# Nanobody variants against a Planktothrix serta protein

The target was a putative restriction endonuclease domain-containing protein from Planktothrix serta.

Target sequence: MADMKADIEVLDIYYYPDVIVTCDPRDREFQYFKRYPKLIIEVISPGTEGFDRGKKFEDYRHLDTLKEYVLIAQDRSSVECFRKNSEGLWVLYPYSSGQEIYLESLDFRCSINDIYEDVEFQVTT

Starting nanobody (numbered sequentially, not by an antibody scheme): QVQLVESGGGLVQAGGSLRLSCAASGFTISKAFNHWYRQAPGKEREWVAAINGRRGSTHYADSVKGRFTISRDNAKNTVYLQMNSLKPEDTAVYYCNVFTLGLSSGLGMYWGQGTQVTVSA

Co-folded model of the target and the binder:
């Protein structure tokens, strides 16, 4: 199975997001990439967090259809949803243990605890 | 391999009832977020109902609240949509959707092929 790319055409670059969701009919014709996603989810590690939060997110914001960018931490119960509002501003909605995330682009709800079910975090000294 | 197979659609008169089924294979529905969507001709796909996670919490679009009930049978790995008091506006292709958003269980979104529901006046 080929990994699905996010094609940022104006920048001539690709990324491989952990989840990419599109409802745009124009994306039906592309087998290995999507250009018009409404949601991107990245699972972040300590080694990639700076890039995923910084440059990668900056590049993804060139995708005019993108409404939500979600970061799921691997080392703690932390999920951050960046959501584009009607004024074009990106607003951060943080979620942690005991909370329920809402993904407005999908009208989707789930518990943060369910995302982290059976996950053990390593304690660093 | 994840597969979702919808059934139970058909033609029904306004005021009638139908029960849709979504049989899942390749994953466990009790650990997933299960949705019904629908798409009428010429319209965008719209969300209808959800049953989520191990707790099985249910959610409904305002247009179907009180008329539709989502449920699941974990032993049969099947999600249901009971549709009562059907209206012509409910005419659409109904899609089963599974969204897995778990770090240990995997991330992904899967769709069934759809089942046609037609409500005549």
């Amino acid at each position: 199975m080929a990994d699905m790319k996010a094609d940022i055409e104006v920048l001539d670059i690709y990324y491989y997001p952990d989840v990419i969701v599109t409802c745009d009919p124009r994306d039906r014709e592309f087998q290995y990439f999507k250009r018009y996603p409404k949601l991107i989810i990245e699972v972040i590690s300590p080694g990639t967090e700076g890039f995923d939060r910084g440059k990668k997110f900056e590049d993804y914001r060139h995708l005019d259809t993108l409404k939500e960018y979600v970061l799921i931490a691997q080392d703690r119960s932390s999920v951050e949803c960046f959501r584009k509002n009607s004024e074009g501003l990106w607003v951060l909605y943080p979620y942690s243990s005991g909370q329920e995330i809402y993904l407005e682009s999908l009208d989707f709800r789930c518990s943060i605890n369910d995302i982290y079910e059976d996950v053990e975090f390593q304690v660093t000294t | 391999q994840v597969q979702l197979v919808e059934s139970g659609g058909g033609l029904v008169q306004a005021g009638g009832s139908l029960r849709l089924s979504c049989a899942a294979s390749g994953f466990t529905i009790s650990k997933a977020f299960n949705h019904w969507y629908r798409q009428a001709p010429g319209k965008e796909r719209e969300w209808v109902a959800a049953i989520n996670g191990r707790r099985g919490s249910t959610h409904y679009a305002d247009s179907v609240k009180g008329r539709f009930t989502i449920s699941r049978d974990n032993a049969k790995n099947t999600v249901y949509l009971q549709m009562n008091s059907l209206k012509p506006e409910d005419t659409a292709v109904y899609y089963c959707n599974v969204f897995t958003l778990g770090l240990s269980s995997g991330l992904g979104m899967y769709w069934g092929q759809g089942t046609q529901v037609t409500v005549s006046a």

All structures, and all verdicts on whether a swap helped, hurt or preserved binding, were computed rather than measured.

## CDR2 and the hydrophobic contacts of CDR3

The first variant was Arg55Tyr/Leu107Ile. The binder's Arg55, in CDR2, had no stable partner, while Leu107, in CDR3, rested on the target's strand residues Val19 and Val43. Predicted binding was stronger, and this variant became the incumbent. Tyr55 lay against target Glu100 and hydrogen-bonded to it, a plausible source of the gain, while Ile107 kept Val19. The pose also shifted, giving the binder's Lys31 a salt bridge to target Glu117.

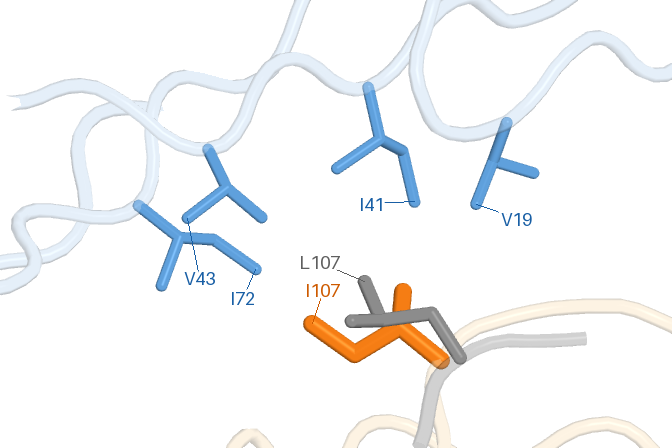
Leu107Ile beside target Val19, Ile41, Val43 and Ile72, with the old side chain gray, the new one orange and target residues blue. Dashes in these pictures mark polar contacts in a single prediction; some don't hold up in repeat predictions, and the text doesn't count them.

Asn52Glu/Leu103Tyr replaced a CDR2 residue that grazed target Arg109 and a CDR3 leucine nestled among target Val43, Ile115, Tyr116 and Val119, its backbone hydrogen-bonded to that of Ile115. The variant scored far below the incumbent. No reliable complex emerged; a large ring bearing a hydroxyl may have suited that hydrophobic pocket poorly.

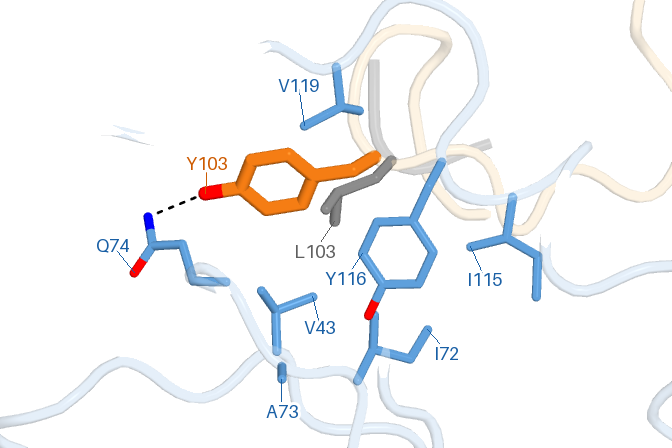
Leu103Tyr with target Val43, Ile72, Ile115, Tyr116 and Val119.

Leu101Pro/Leu103Thr altered the same leucine and its CDR3 neighbor Leu101, which contacted target Phe108, Cys110 and Ile115. The pair was predicted to weaken binding greatly. The binder could not be placed with confidence, possibly because both swaps removed nonpolar surface and proline constrained the backbone.

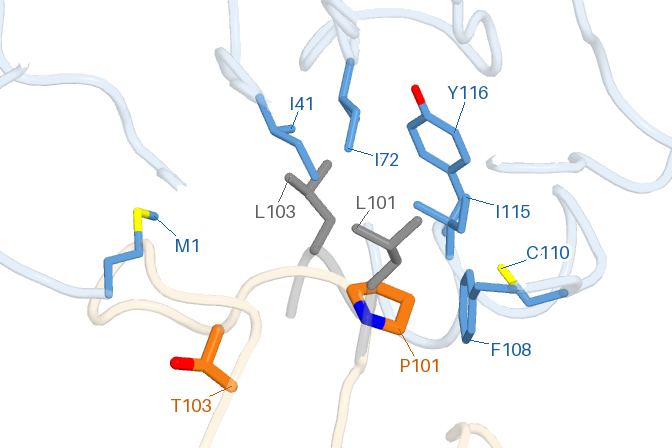
Leu101Pro/Leu103Thr, overlaid on the incumbent's pose, with target Ile72, Phe108, Cys110, Ile115 and Tyr116.

In Lys31Asn/Leu101Gln, the CDR1 lysine had touched target Asp114 and paired with Glu117, while Leu101 had faced the Phe108 patch. This variant came out far behind in the prediction. Its pose was uncertain, but placing a polar amide against hydrophobic side chains would plausibly be costly.

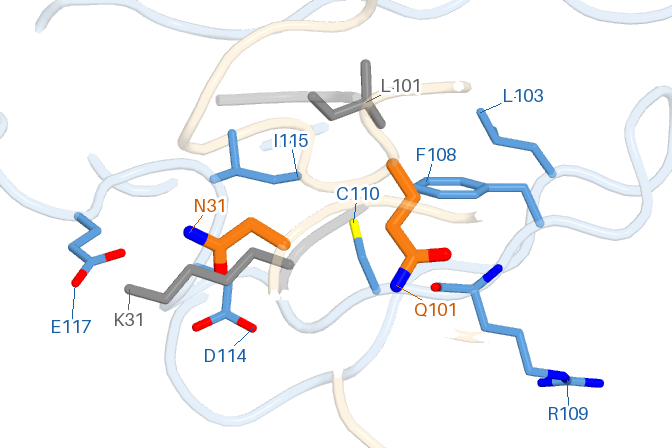
Lys31Asn/Leu101Gln, overlaid on the incumbent's pose, with target Phe108, Cys110, Asp114, Ile115 and Glu117.

Leu103Phe/Tyr110Arg changed the pocket leucine and a CDR3 tyrosine that only brushed target Met1. These swaps were expected to reduce affinity. Phe103 retained the leucine's contacts and reached target Ile72 and Gln74, while Arg110 found no lasting partner. The extra contacts did not explain the loss, although the rigid ring may have fitted less comfortably.

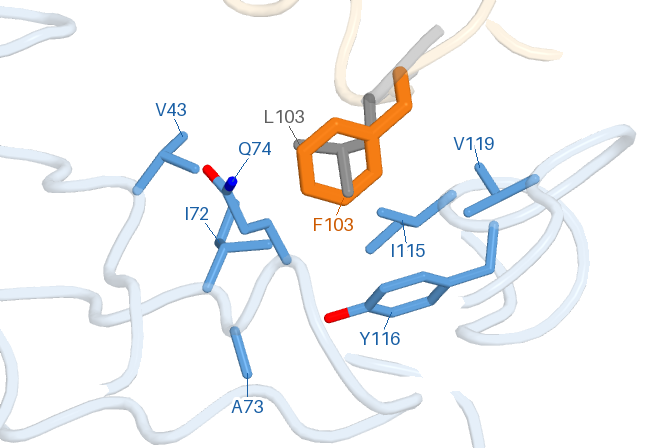
Leu103Phe with target Val43, Ile72, Gln74, Ile115, Tyr116 and Val119.

## CDR1 and the neighboring loops

Lys31Glu/Phe33Ala reversed the charge facing target Asp114 and Glu117 and removed a CDR1 ring lying on target Asp107 and Phe108. Predicted binding was about the same, and the incumbent stayed. Glu31 lost the salt bridge and sat near the like-charged Asp114, but hydrogen-bonded to the backbone of target Ser111. Ala33 still touched Phe108. Neither original side chain therefore appeared indispensable.

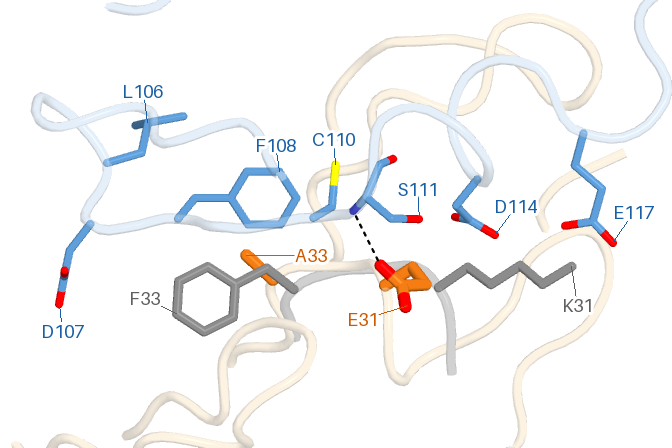
Lys31Glu/Phe33Ala with target Asp107, Phe108, Ser111, Asp114 and Glu117.

Next came Arg54Asp/Leu101Phe/Gly108Leu. In CDR2, Arg54 had formed salt bridges with target Glu100 and Asp114 and a hydrogen bond with Ser111. Leu101 had met the Phe108 patch, and the binder's Gly108 had skimmed target Val19. The variant scored far below the incumbent. It yielded no dependable pose, which could reflect repulsion between acids, crowding in CDR3, or both.

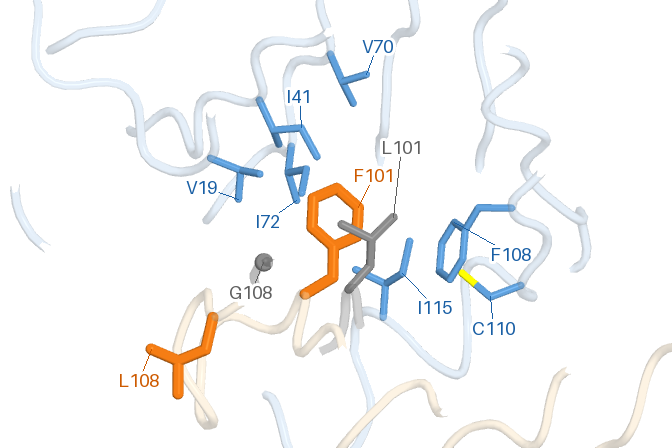
Leu101Phe/Gly108Leu with target Val19, Ile41, Phe108, Cys110 and Ile115.

Phe33Arg/Gly102Thr/Gly108Pro replaced the ring on target Asp107 and Phe108, along with CDR3 glycines lightly touching target Ile115 and Val19. Predicted binding was much weaker. The model settled on no clear arrangement. A charge beside Phe108 may have been unfavorable, and the loop may have needed the freedom that glycine allows.

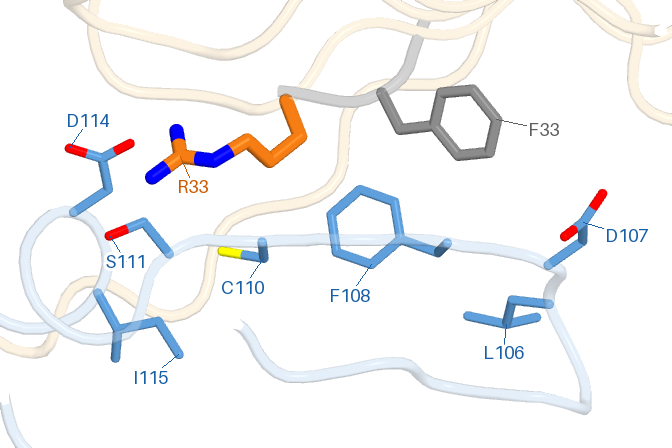
Phe33Arg with target Leu106, Asp107, Phe108 and Cys110.

Leu103Trp/Ser104Ala changed the pocket leucine and the adjacent CDR3 serine, which lay against Asp118 in a target loop. The pair was expected to reduce affinity sharply. No credible pose resulted, consistent with tryptophan being too bulky, though the serine's loss could also have contributed.

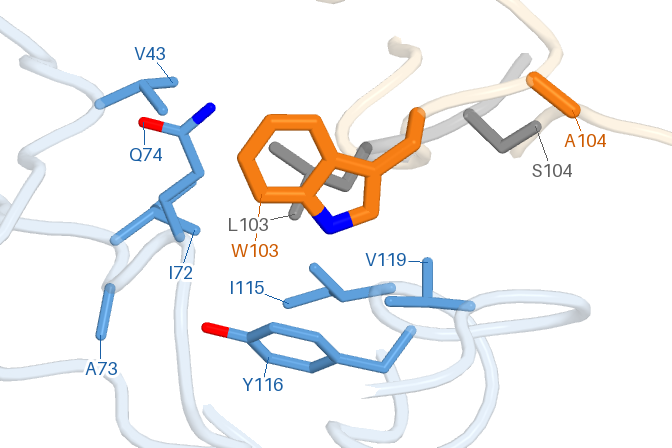
Leu103Trp/Ser104Ala with target Val43, Ile72, Ile115, Tyr116 and Val119.

Lys31Ile/Asn52Ser/Phe99Tyr combined swaps of the lysine paired with target Glu117, the asparagine near target Arg109, and a CDR3 phenylalanine contacting the target's Ile41, Leu103, Leu106 and Phe108. The variant came out level in the prediction and was not kept. Ile31 met target Cys110 and Asp114, and Ser52 touched Phe108. Tyr99 instead lay on target Val19 and Val21, hydrogen-bonding to the backbone of Ile20. These gains may have offset the lost hydrophobic contacts and salt bridges.

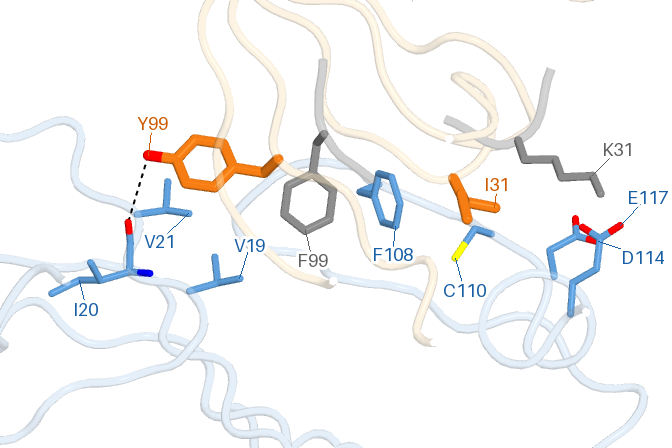
Lys31Ile/Phe99Tyr with target Val19, Ile20, Val21, Cys110, Asp114 and Glu117.

## The CDR3 segment beside target Ile115

Leu101Arg/Leu103Tyr/Ser104Thr altered both leucines touching target Ile115 and the serine beside target Asp118. This combination was predicted to weaken binding severely. The complex was again poorly defined, as might follow from putting charged and polar groups where aliphatic side chains had been.

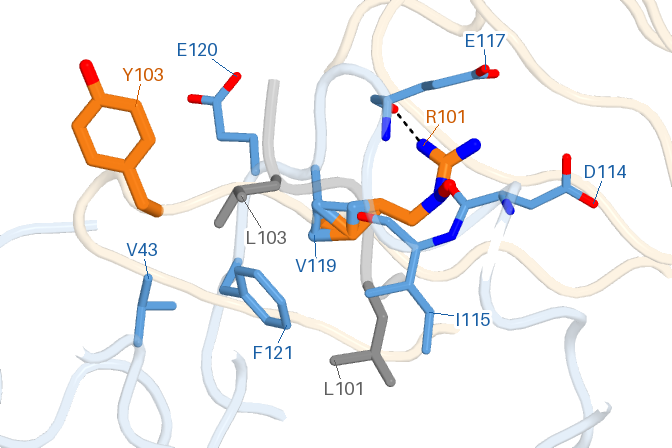
Leu101Arg/Leu103Tyr with target Val43, Asp114, Ile115, Glu117 and Val119.

Gly102Val/Leu103Phe/Gly108Thr replaced the pocket leucine and the glycines that grazed target Ile115 and Val19. It scored below the incumbent. Val102 and Thr108 made only glancing contacts. Phe103 reached target Ile72 and Gln74 and kept its backbone hydrogen bond, but lost its packing against Ile115. The pose shifted and the binder's Lys31 lost its salt bridge, suggesting that the added bulk had displaced the nanobody.

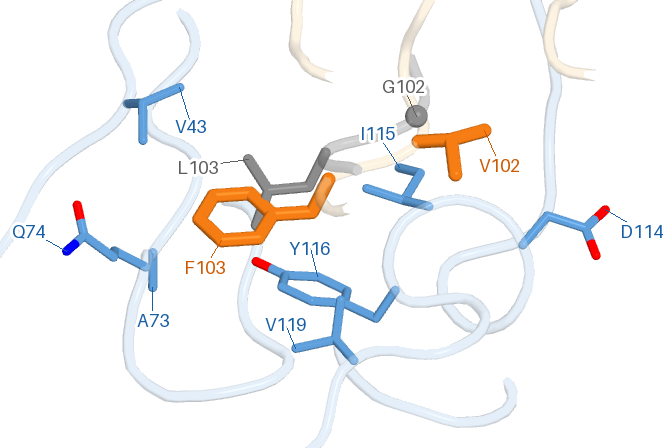
Gly102Val/Leu103Phe with target Val43, Gln74, Asp114, Ile115, Tyr116 and Val119.

## The rim of the site and the target's strands

Phe33Leu/Asn52Ser shortened the CDR1 residue on target Asp107 and Phe108 and the CDR2 residue near target Arg109. The variant came out far ahead in the prediction and became the incumbent. Leu33 retained only Phe108, Ser52 had no persistent partner, and the binder's Lys31 took over the salt bridge to target Asp114 from Arg54. These contacts hardly explained so large a gain. Smaller side chains may have let the loops seat better, although Ser52 had earlier brought no net benefit in different company.

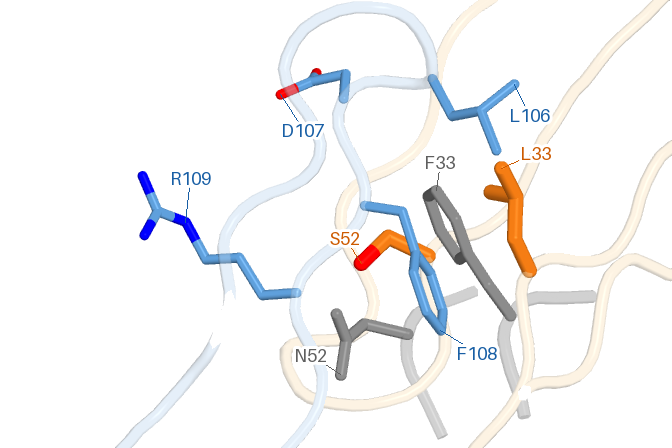
Phe33Leu/Asn52Ser with target Leu106, Asp107, Phe108 and Arg109.

Gly102Ser/Ser104Arg/Ser105Val changed CDR3 positions that had, respectively, brushed target Asp114 and Ile115, rested on target Asp118, and lacked a stable contact. The swaps were expected to enhance affinity, and all were carried forward. Arg104 formed a salt bridge with Asp118, the likeliest contributor, since Ser102 still made only light contact and Val105 no steady one. The binder's Leu101 also regained contact with target Cys110.

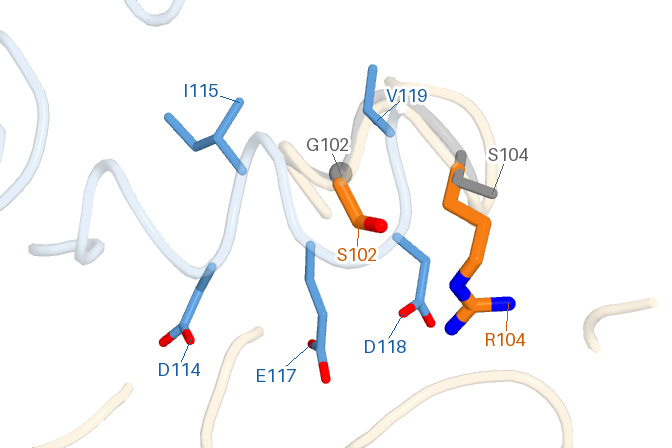
Gly102Ser/Ser104Arg with target Asp114, Ile115, Glu117 and Asp118.

In Ile29Val/His59Arg/Met109Glu, the CDR1 isoleucine had no regular partner, the CDR2 histidine had hydrogen-bonded to target Asp107, and the CDR3 methionine had grazed target Met1. Predicted binding was stronger, making this the new incumbent. Arg59 merely brushed Asp107, and neither Val29 nor Glu109 engaged the target steadily. The binder's Leu101 gained contact with the target's Leu103, but the cause of the improvement remained unclear.

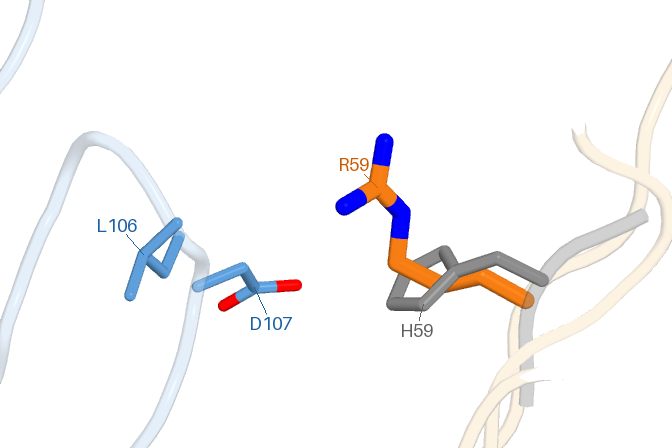
His59Arg with target Leu106 and Asp107.

Phe99Tyr/Ile107Phe enlarged two CDR3 residues: Phe99 had contacted target Val19, Leu106 and Phe108, and Ile107 had covered target Val19, Ile41 and Val43. The variant scored far below the incumbent. Tyr99 lay on target Val21 and Leu106, while Phe107 extended to Ile72 and Ile115. Both binder leucines, 101 and 103, lost their packing against Ile115. Because Tyr99 had appeared in a neutral variant, intrusion by Phe107 was the likelier cause, though it was not tested alone.

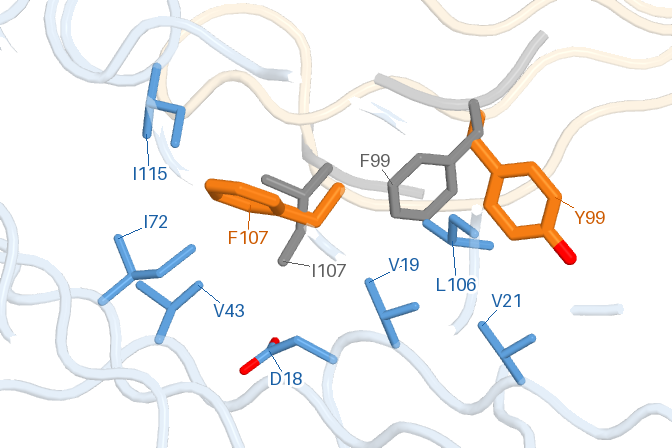
Phe99Tyr/Ile107Phe with target Val19, Val21, Val43, Ile72, Leu106 and Ile115.

## The resulting complex

The best design was the incumbent established by Ile29Val/His59Arg/Met109Glu, which also carried Arg55Tyr/Leu107Ile, Phe33Leu/Asn52Ser and Gly102Ser/Ser104Arg/Ser105Val. Its interface was modelled with confidence, and its predicted binding was far stronger than that of the starting nanobody.

Final sequence: QVQLVESGGGLVQAGGSLRLSCAASGFTVSKALNHWYRQAPGKEREWVAAISGRYGSTRYADSVKGRFTISRDNAKNTVYLQMNSLKPEDTAVYYCNVFTLSLRVGIGEYWGQGTQVTVSA

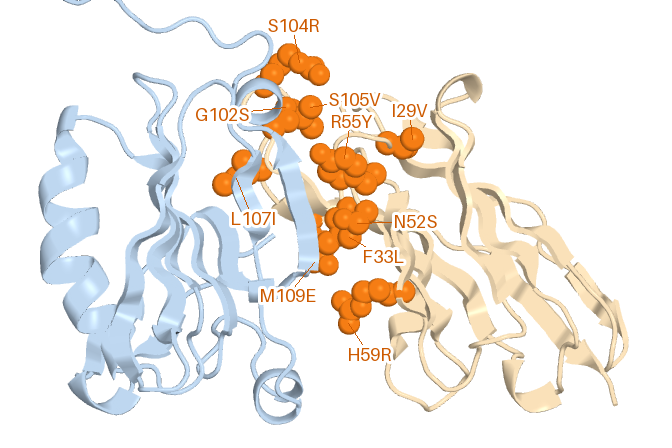
The whole final complex, with the target pale blue, the binder pale orange and side chains that differ from the start as orange spheres.

## What the target wants from a binder

The predictions favored a hydrophobic CDR3 core of moderately sized side chains. The binder's Leu101 contacted the target's Leu103, Phe108, Cys110 and Ile115. The binder's Leu103 sat among target Val43, Ile72, Ile115 and Tyr116, with a backbone hydrogen bond to Ile115. Every variant replacing either leucine fell behind, although each carried more than one swap. Phe99 and Ile107 completed the core over target Val19 and nearby nonpolar residues, with CDR1's Leu33 on target Phe108.

Around this core, the predictions favored partners for the target's acids: Arg104 for Asp118, Arg54 for Asp114, Tyr55 for Glu100 and, more replaceably, Lys31 for Asp114 and Glu117. Framework Glu44 paired with target Arg28. Small residues suited binder positions 52 (serine), 102 (glycine or serine) and 108 (glycine).

The changes to avoid, on these predictions, were polar groups or proline in place of the core leucines and aromatic rings at binder positions 101, 103 and 107. Acids at 52 or 54 and arginine at 33 were also suspect, though never isolated. Reaching more target residues did not by itself strengthen predicted binding.